# Antibody recognition of a DUF2188 domain-containing protein

The target was a DUF2188 domain-containing protein from Methylobacteriaceae.

Target sequence: MKFTISANTPDGPVAFQTGSPEAALDRARILADEEAQEVRVTDMHGRVYETDAFDGCFVRSQASSRLDPEPSS

Starting antibody Fv, numbered sequentially along each chain: VH: EVQLVQSGAEVKKPGSSVKVSCKASGYPFDMFYYSWVRQAPGQGLEWMGEINGYKLSAYYAQKFQGRVTITADESTSTAYMELSSLRSEDTAVYYCARATFVSRLFPYWGQGTLVTVSS VL: NFMLTQPHSVSESPGKTVTISCTRSSGSIDSKSLQWYQQRPGSAPTTVIYRGSKRPSGVPDRFSGSIDSSSNSASLTISGLKTEDEADYYCQSYDSSLRVAVFGGGTKLTVL

Structure prediction before any mutation:
């Protein structure tokens, strides 16, 4: 299982990889707390999860349910 | 539990160099900026420079240009600050701090390292 | 580069209000990067205001920050002063175009 966490910083884009949804959420929350922009998590199937707010939740698209730490299959 | 743990106090002679370490824990090292700030006895805070932990690029205050080198080792999660050609006025507590990307707010500080420069 | 100028010291009685100023010497003061730190003797600084007016969790609402563009300055206001507020206070800003962070000279607050 592979997740890519990406964001924009003043010094350019960053991307990190991790093997679990819990680690991906932790990295995404850290980036948001550190003022990074456009924080996203992408799973190995190309599904993109965005932060709707800095409340520790990720939402797949703006109007749908919050990010599930374990990808559904 | 973010921690920034710095190396111990040092006593140095004028003209020598000092290298202070700052070991980060609780977070992935390569996701942050690290800054160095010093404070001479009874004086204010003075920003020395920073390093980007993921690109390893460093930027320095003009006052320290040519005397300070800031580096990092991702494999040990450690940032370093080396100050050369030491003078008595370099006697200070040296802090490392983690900085936010945009505002350069410093939410986390190391405990400080006293460097004393005396003959 | 630029400087941030603060008064060297201020004092006021418990229960009263004090304001500490921070004036930028050149270029415009930027509320998106203007912080205030409190420092007690022997300790590292701690944040009381960031990005001009925001309070970190755990900082009492009697601490407030503001920006006055016409005087090119920021202010830290502490109302309802308590003896525990006695400390040194620093403003700090980062200028992304110059790639430099700057601290003000610091203000010693005495509560008497």
């Amino acid at each position: 299982m592979k997740f890519t966490i990406s964001a924009n910083t003043p010094d350019g884009p960053v991307a990190f990889q991790t093997g679990s949804p819990e680690a991906a959420l932790d990295r995404a929350r850290i980036l948001a707390d550190e003022e990074a922009q456009e924080v996203r998590v992408t799973d190995m199937h190309g599904r993109v999860y965005e932060t709707d707010a800095f409340d520790g939740c990720f939402v797949r698209s703006q109007a749908s349910s919050r990010l599930d730490p374990e990808p559904s299959s | 539990e973010v921690q920034l743990v710095q190396s111990g106090a040092e006593v140095k002679k004028p003209g020598s160099s000092v290298k202070v370490s700052c070991k980060a824990s609780g977070y992935p090292f390569d996701m942050f900026y690290y800054s160095w700030v010093r404070q001479a006895p009874g004086q204010g805070l003075e920003w020395m420079g920073e390093i980007n932990g993921y690109k390893l690029s460093a930027y320095y205050a003009q006052k320290f240009q040519g005397r300070v080198t800031i580096t990092a080792d991702e494999s040990t999660s450690t940032a370093y600050m080396e100050l050369s050609s030491l003078r008595s006025e370099d006697t200070a507590v040296y802090y490392c701090a983690r900085a936010t990307f945009v505002s350069r707010l410093f939410p986390y500080w190391g405990q400080g390292t006293l460097v004393t420069v005396s003959s | 580069n630029f400087m941030l100028t603060q008064p060297h010291s201020v004092s006021e009685s418990p229960g009263k209000t004090v304001t500490i100023s921070c004036t930028r010497s050149s270029g415009s003061i930027d509320s998106k990067s203007l912080q205030w730190y409190q420092q007690r003797p022997g300790s590292a600084p701690t944040t009381v205001i960031y990005r001009g007016s925001k309070r970190p969790s755990g900082v009492p609402d009697r601490f407030s920050g503001s920006i006055d563009s016409s005087s090119n300055s920021a202010s830290l206001t502490i109302s309802g002063l308590k003896t525990e507020d006695e400390a040194d206070y620093y403003c700090q800003s980062y200028d992304s175009s110059l790639r430099v962070a700057v601290f003000g000279g610091g203000t010693k607050l005495t509560v008497l």

All structures and binding outcomes described here were computed predictions, and none came from an assay.

## The nonpolar patch and its edges

The first variant, heavy-chain D30W and F101I with light-chain R51M, was expected to be a weaker binder than the starting design, which remained the reference. Heavy-chain D30 had rested on target F16, heavy-chain F101 had nestled among target T9, P10, L31, E34 and A36, and light-chain R51 had formed a salt bridge with target E35. Losing the ring or the charge may have mattered, but the variant could not be placed reliably.

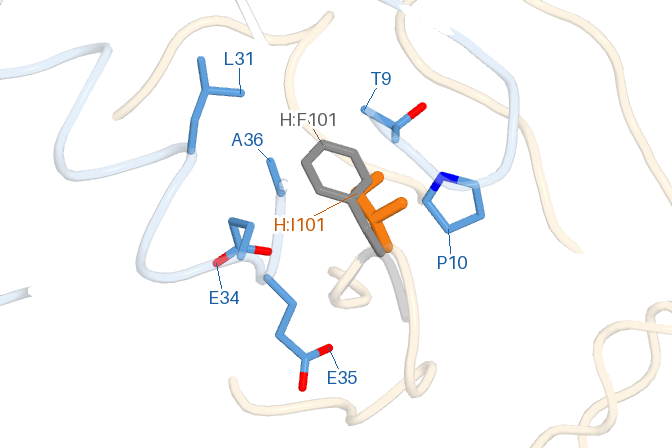
Heavy-chain F101I is overlaid on the earlier pose, with the old side chain gray, the new one orange, and target T9, P10, L31 and E34 to A36 blue. In every panel, a dashed line is a polar contact in that particular model; some don't hold up in repeat predictions, and the text doesn't count them.

Heavy-chain M31W with V102Q was also expected to give a weaker binder. Heavy-chain M31 had covered target F16, R27, I30 and L31, while heavy-chain V102 lay against target P10 and E35. No dependable model emerged, so crowding by tryptophan or a mismatch with polar glutamine remained conjecture.

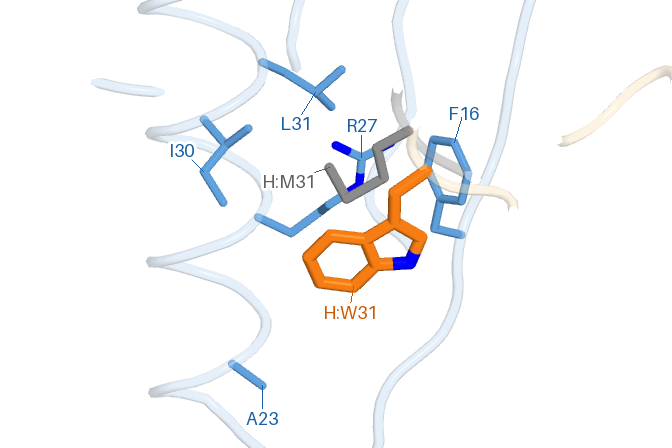
Heavy-chain M31W is shown with target F16, A23, R27, I30 and L31.

With heavy-chain F32M alone, the antibody was expected to be a much stronger binder, and it became the reference. The phenylalanine had touched target I30 and E34, whereas methionine made no lasting contact. Elsewhere, light-chain K54 gained a salt bridge to target E35, and heavy-chain Y33 lost its hydrogen bond to target D11. The benefit was presumably indirect, since contacts at the substituted position did not explain it.

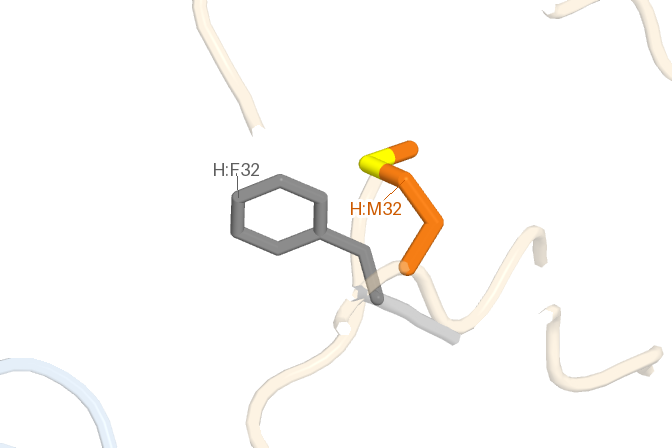
Heavy-chain F32M is shown with the old binder overlaid on the new pose.

## The D11 loop and the adjoining strand

Light-chain Y94G was expected to make a much weaker binder. This CDR-L3 tyrosine had leaned on target D11 and hydrogen-bonded to it. Glycine kept neither interaction and may also have loosened the antibody loop.

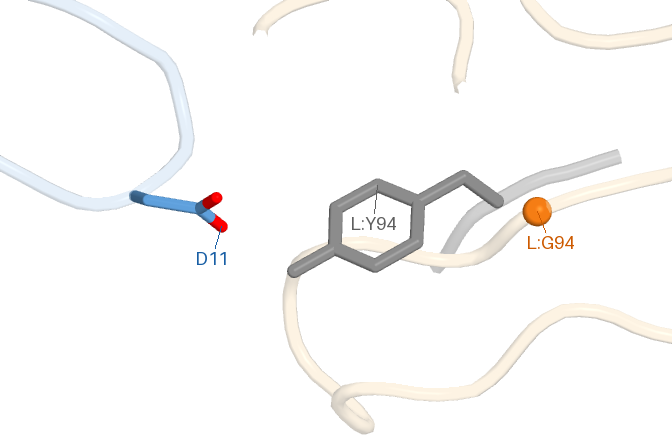
Light-chain Y94G is shown with target D11.

A variant carrying heavy-chain M31D, Y54I and F101M was expected to be a far weaker binder. The aspartate paired with target R27 but gave up target F16, I30 and L31. Isoleucine only grazed target A15, where tyrosine had spanned V14 to F16 and bonded to the backbone. The new methionine kept target L31 and exchanged F16 for V14. The added salt bridge apparently could not offset the combined losses.

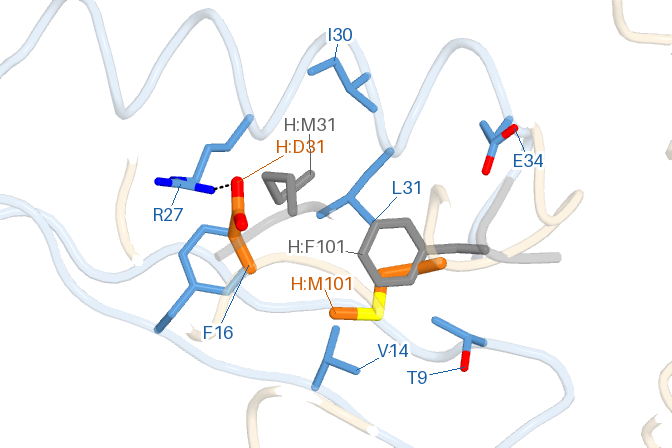
Heavy-chain F101M and M31D are shown with target V14, F16, R27, I30 and L31.

Combining heavy-chain Y54M and V102I with light-chain Y94N was likewise expected to produce a much weaker binder. Methionine retained only F16 on the target strand, and asparagine did not hold target D11. Isoleucine still reached target P10 and E34, so the loss of the tyrosines, each supplying a ring and a hydrogen bond, seemed the likelier cause.

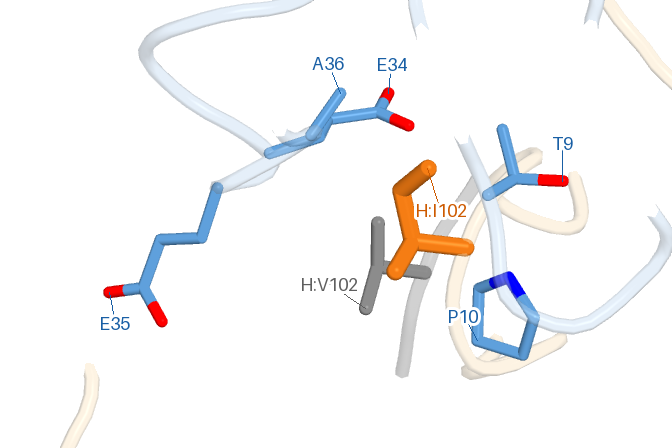
Heavy-chain V102I is shown with target T9, P10 and E34 to A36.

The variant with heavy-chain P28E, M31F and K55Y was expected to be a stronger binder and was carried forward as the reference. In a shifted pose, glutamate replaced proline's packing with a salt bridge to target R27 and a hydrogen bond to target T18. Phenylalanine covered the same patch as methionine. In CDR-H2, tyrosine reached target G12 and the P13 backbone, where lysine had lacked a steady partner. Heavy-chain D30 and R98 lost salt bridges, and the net gain could not be assigned to any one substitution.

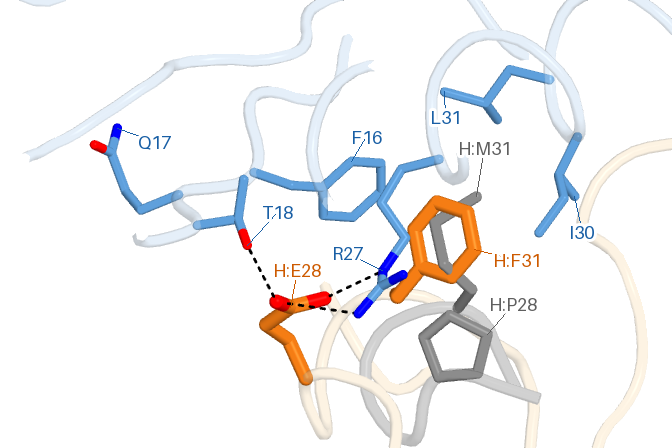
Heavy-chain M31F and P28E are shown with target F16, T18, R27, I30 and L31.

## The acidic end of the helix and nearby surfaces

Heavy-chain L105K with light-chain Y50K and R51K was expected to yield a weaker binder. Each lysine formed a salt bridge within target D33 to E35. However, the packing supplied by light-chain Y50 and R51 disappeared, as did the bridge from light-chain K54 to target D33. This acidic stretch seemed to require a good fit as well as opposite charge.

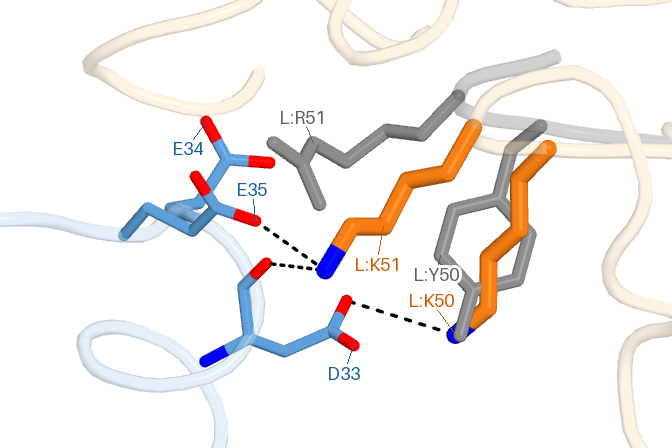
Light-chain R51K and Y50K are shown with target D33, E34 and E35.

Heavy-chain M32F and N52S together were expected to make a stronger binder, and this variant became the reference. Neither new residue held the target steadily, and the old asparagine had only brushed target D11. Heavy-chain Y27 gained a hydrogen bond to target D26, and heavy-chain Y55 gained one to the target D11 backbone, suggesting an indirect effect. The return of phenylalanine showed that methionine was not essential in this setting, although the reversion was not tested alone.

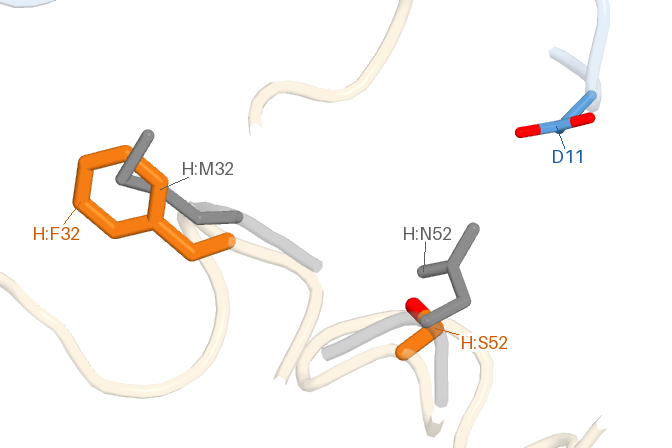
Heavy-chain N52S and M32F are shown with target D11.

Heavy-chain F101Y with light-chain K32H was expected to leave binding about unchanged, and the reference stood. Tyrosine kept target V14 and F16 but lost T9, while histidine only skimmed target E35, the lysine's former salt-bridge partner. Keeping an aromatic ring on the strand may have been sufficient.

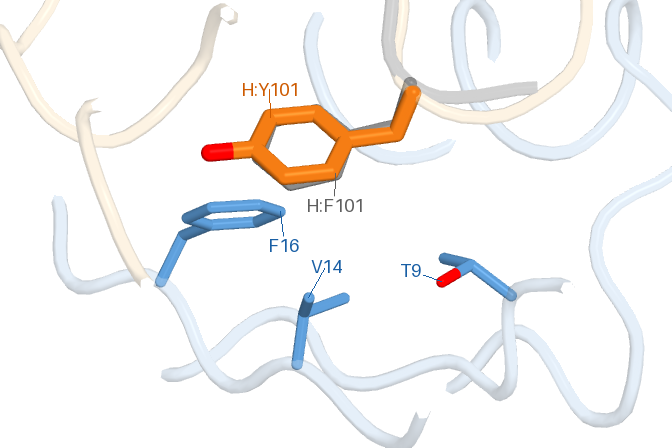
Heavy-chain F101Y is shown with target T9, V14 and F16.

## The helix face around R27

A much weaker binder was expected from heavy-chain E28P and F31M with light-chain A101T. Proline still touched target R27 but lacked the salt bridge and the hydrogen bond to target T18, and methionine fell short of target L31. Light-chain position 101 had no stable contact before or after, which pointed toward the heavy-chain reversions without isolating either.

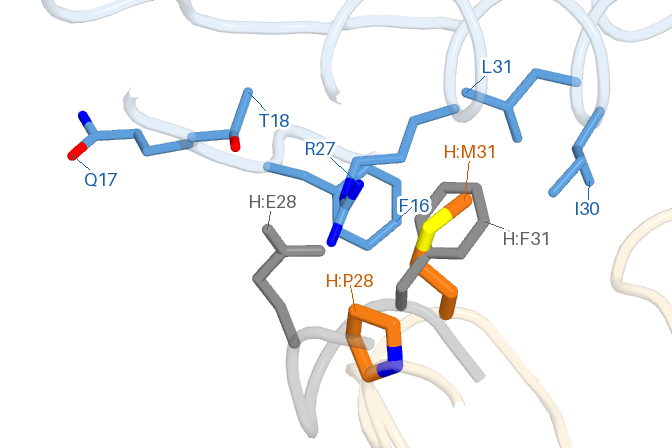
Heavy-chain F31M and E28P are shown with target F16, T18, R27, I30 and L31.

Heavy-chain G26A with light-chain K54T was expected to give a far weaker binder. Threonine lost the lysine's salt bridge and backbone hydrogen bond to target D33. The glycine had hardly met the target, but neighboring heavy-chain Y27 now lost target D26, R27 and I30. Alanine may therefore have disturbed a CDR-H1 conformation that glycine allowed.

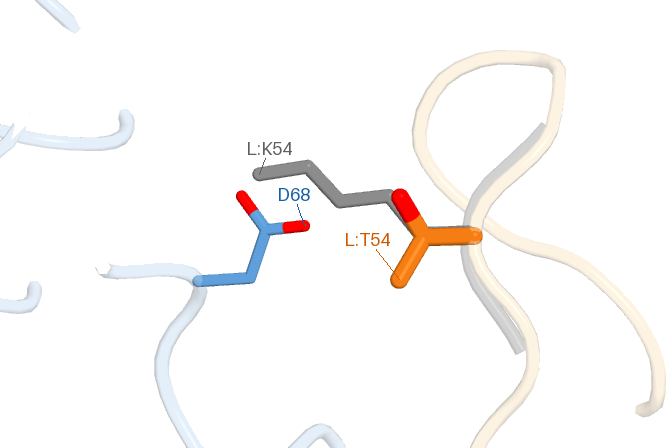
Light-chain K54T is shown near target D68, with the old binder overlaid on the new pose.

With heavy-chain F31Y and light-chain Y94H and R99M, the antibody was expected to be a much weaker binder. The tyrosine bonded to the target A23 backbone but left target F16 and L31, while heavy-chain E28 lost its polar links to target T18 and R27. The added hydroxyl may have drawn the ring off its nonpolar seat. Both new light-chain residues merely brushed target D11, with which arginine had formed a salt bridge.

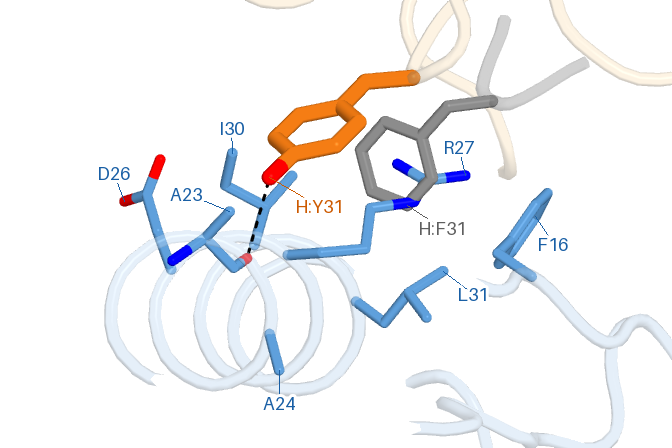
Heavy-chain F31Y is shown with target F16, A23, R27, I30 and L31.

## The exposed backbone and the flanking helix

The single substitution heavy-chain Y54R was expected to make a weaker binder. Arginine preserved the hydrogen bond to the target A15 backbone and the contact with F16, but no longer lay against V14 and A15. Although nearby hydrogen bonds also rearranged, the result suggested that a flat ring suited this strand, consistent with the earlier isoleucine and methionine variants.

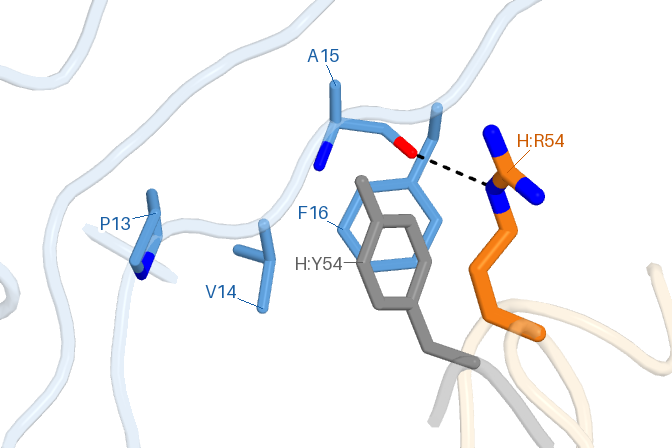
Heavy-chain Y54R is shown with target P13 to F16.

Heavy-chain D30S and Y55W were expected to produce a much weaker binder. Serine scarcely reached target F16, on which aspartate had rested. Tryptophan covered target D11, G12 and V14 but lost the tyrosine's hydrogen bonds to the backbone of D11 to P13. Heavy-chain Y27 and E28 also lost interactions with target R27, so the cost may have been spread across the interface.

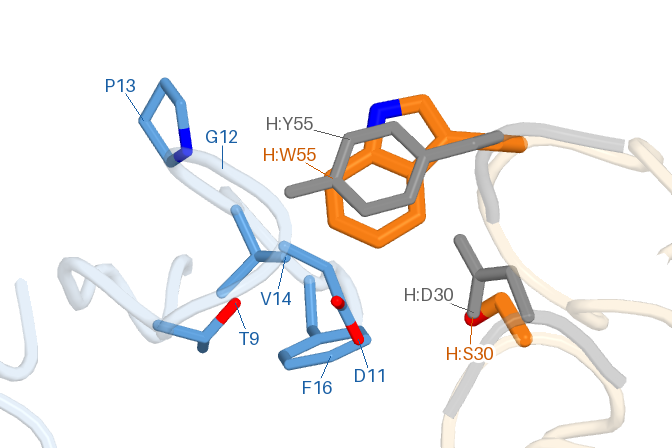
Heavy-chain Y55W and D30S are shown with target D11, G12, P13, V14 and F16.

For heavy-chain F31L, L56G and V102F, the expectation was a far weaker binder. Leucine at position 31 missed target I30, and position 56 remained without a steady partner. The new phenylalanine bonded through its backbone to target E35, where valine had bonded to E34. Its bulk may have driven the accompanying shift in pose, in which heavy-chain E28 and Y55 lost hydrogen bonds.

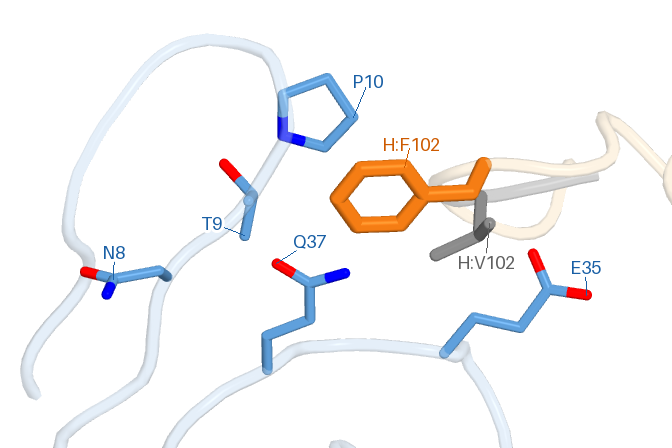
Heavy-chain V102F is shown with target T9, P10, E35 and Q37, with the old binder overlaid on the new pose.

The variant with heavy-chain Y55H and light-chain R99H was expected to bind about as well as the reference and was not adopted. The heavy-chain histidine stayed against target D11 without the tyrosine's backbone hydrogen bonds, and the light-chain histidine lost the salt bridge to D11. The contacts did not explain this tolerance, which cautioned against blaming those same losses for earlier outcomes.

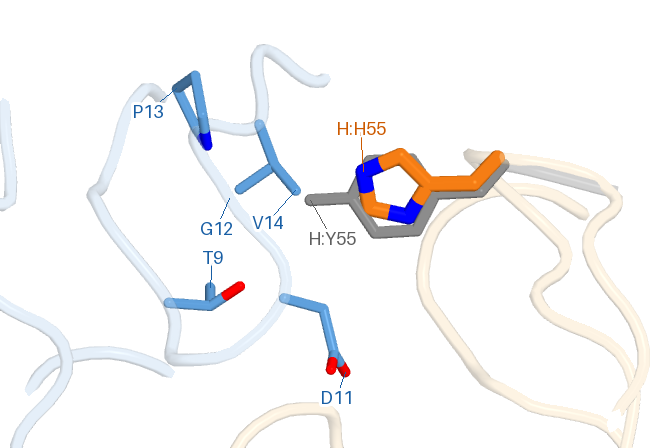
Heavy-chain Y55H is shown with target T9 and D11 to V14.

Heavy-chain Y27W and E28K with light-chain R99K were expected to make a much weaker binder. The light-chain lysine preserved the bridge to target D11, but tryptophan lost the tyrosine's hold on the helix, and the heavy-chain lysine left target T18 and R27 for A23. The pose shifted, and heavy-chain F31 came off target F16 and L31. Repulsion between the reversed charge and target R27 plausibly contributed.

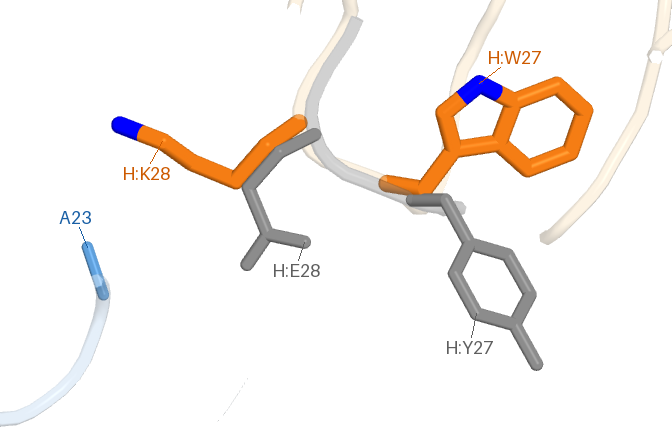
Heavy-chain E28K and Y27W are shown with target A23, with the old binder overlaid on the new pose.

## The interface as a whole

The best design was the reference established by heavy-chain M32F and N52S. It differed from the start by heavy-chain P28E, M31F, N52S and K55Y, had a confidently modelled interface, and was expected to be a much stronger binder.

Final sequence: VH: EVQLVQSGAEVKKPGSSVKVSCKASGYEFDFFYYSWVRQAPGQGLEWMGEISGYYLSAYYAQKFQGRVTITADESTSTAYMELSSLRSEDTAVYYCARATFVSRLFPYWGQGTLVTVSS VL: NFMLTQPHSVSESPGKTVTISCTRSSGSIDSKSLQWYQQRPGSAPTTVIYRGSKRPSGVPDRFSGSIDSSSNSASLTISGLKTEDEADYYCQSYDSSLRVAVFGGGTKLTVL

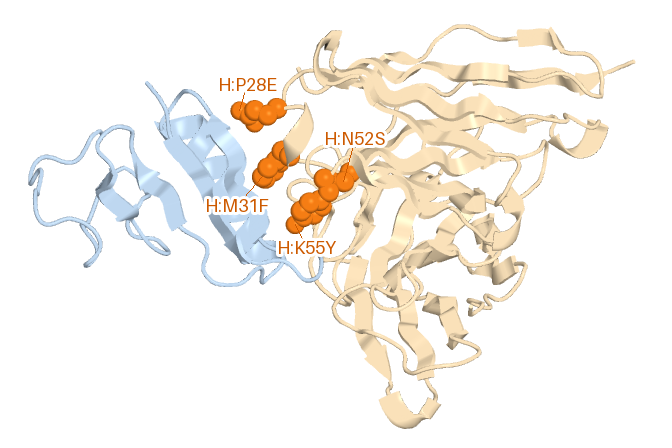
The final complex is shown with the target pale blue, the binder pale orange, and side chains that differ from the start as orange spheres.

The predictions favored a nonpolar center with well-placed polar partners around it. On the heavy chain, this meant phenylalanine at 31 over target F16, I30 and L31, glutamate at 28 beside target R27 and T18, and tyrosine at 27 on the helix. The target strand suited tyrosine at heavy-chain 54 and either phenylalanine or tyrosine at 101. Compact valine was favored at heavy-chain 102, while 55 accepted tyrosine or histidine. On the light chain, Y50, R51 and K54 offered packing, hydrogen bonds and positive charge to target D33 to E35.

The predictions disfavored polar residues or tryptophan at heavy-chain 31, lysine at 28, loss of the ring at 54 and larger side chains at 102. They also disfavored glycine at light-chain 94 and a cluster of lysines against the acidic stretch. Most of these preferences were inferred from combined substitutions, so they describe a favored arrangement more securely than the worth of any single residue.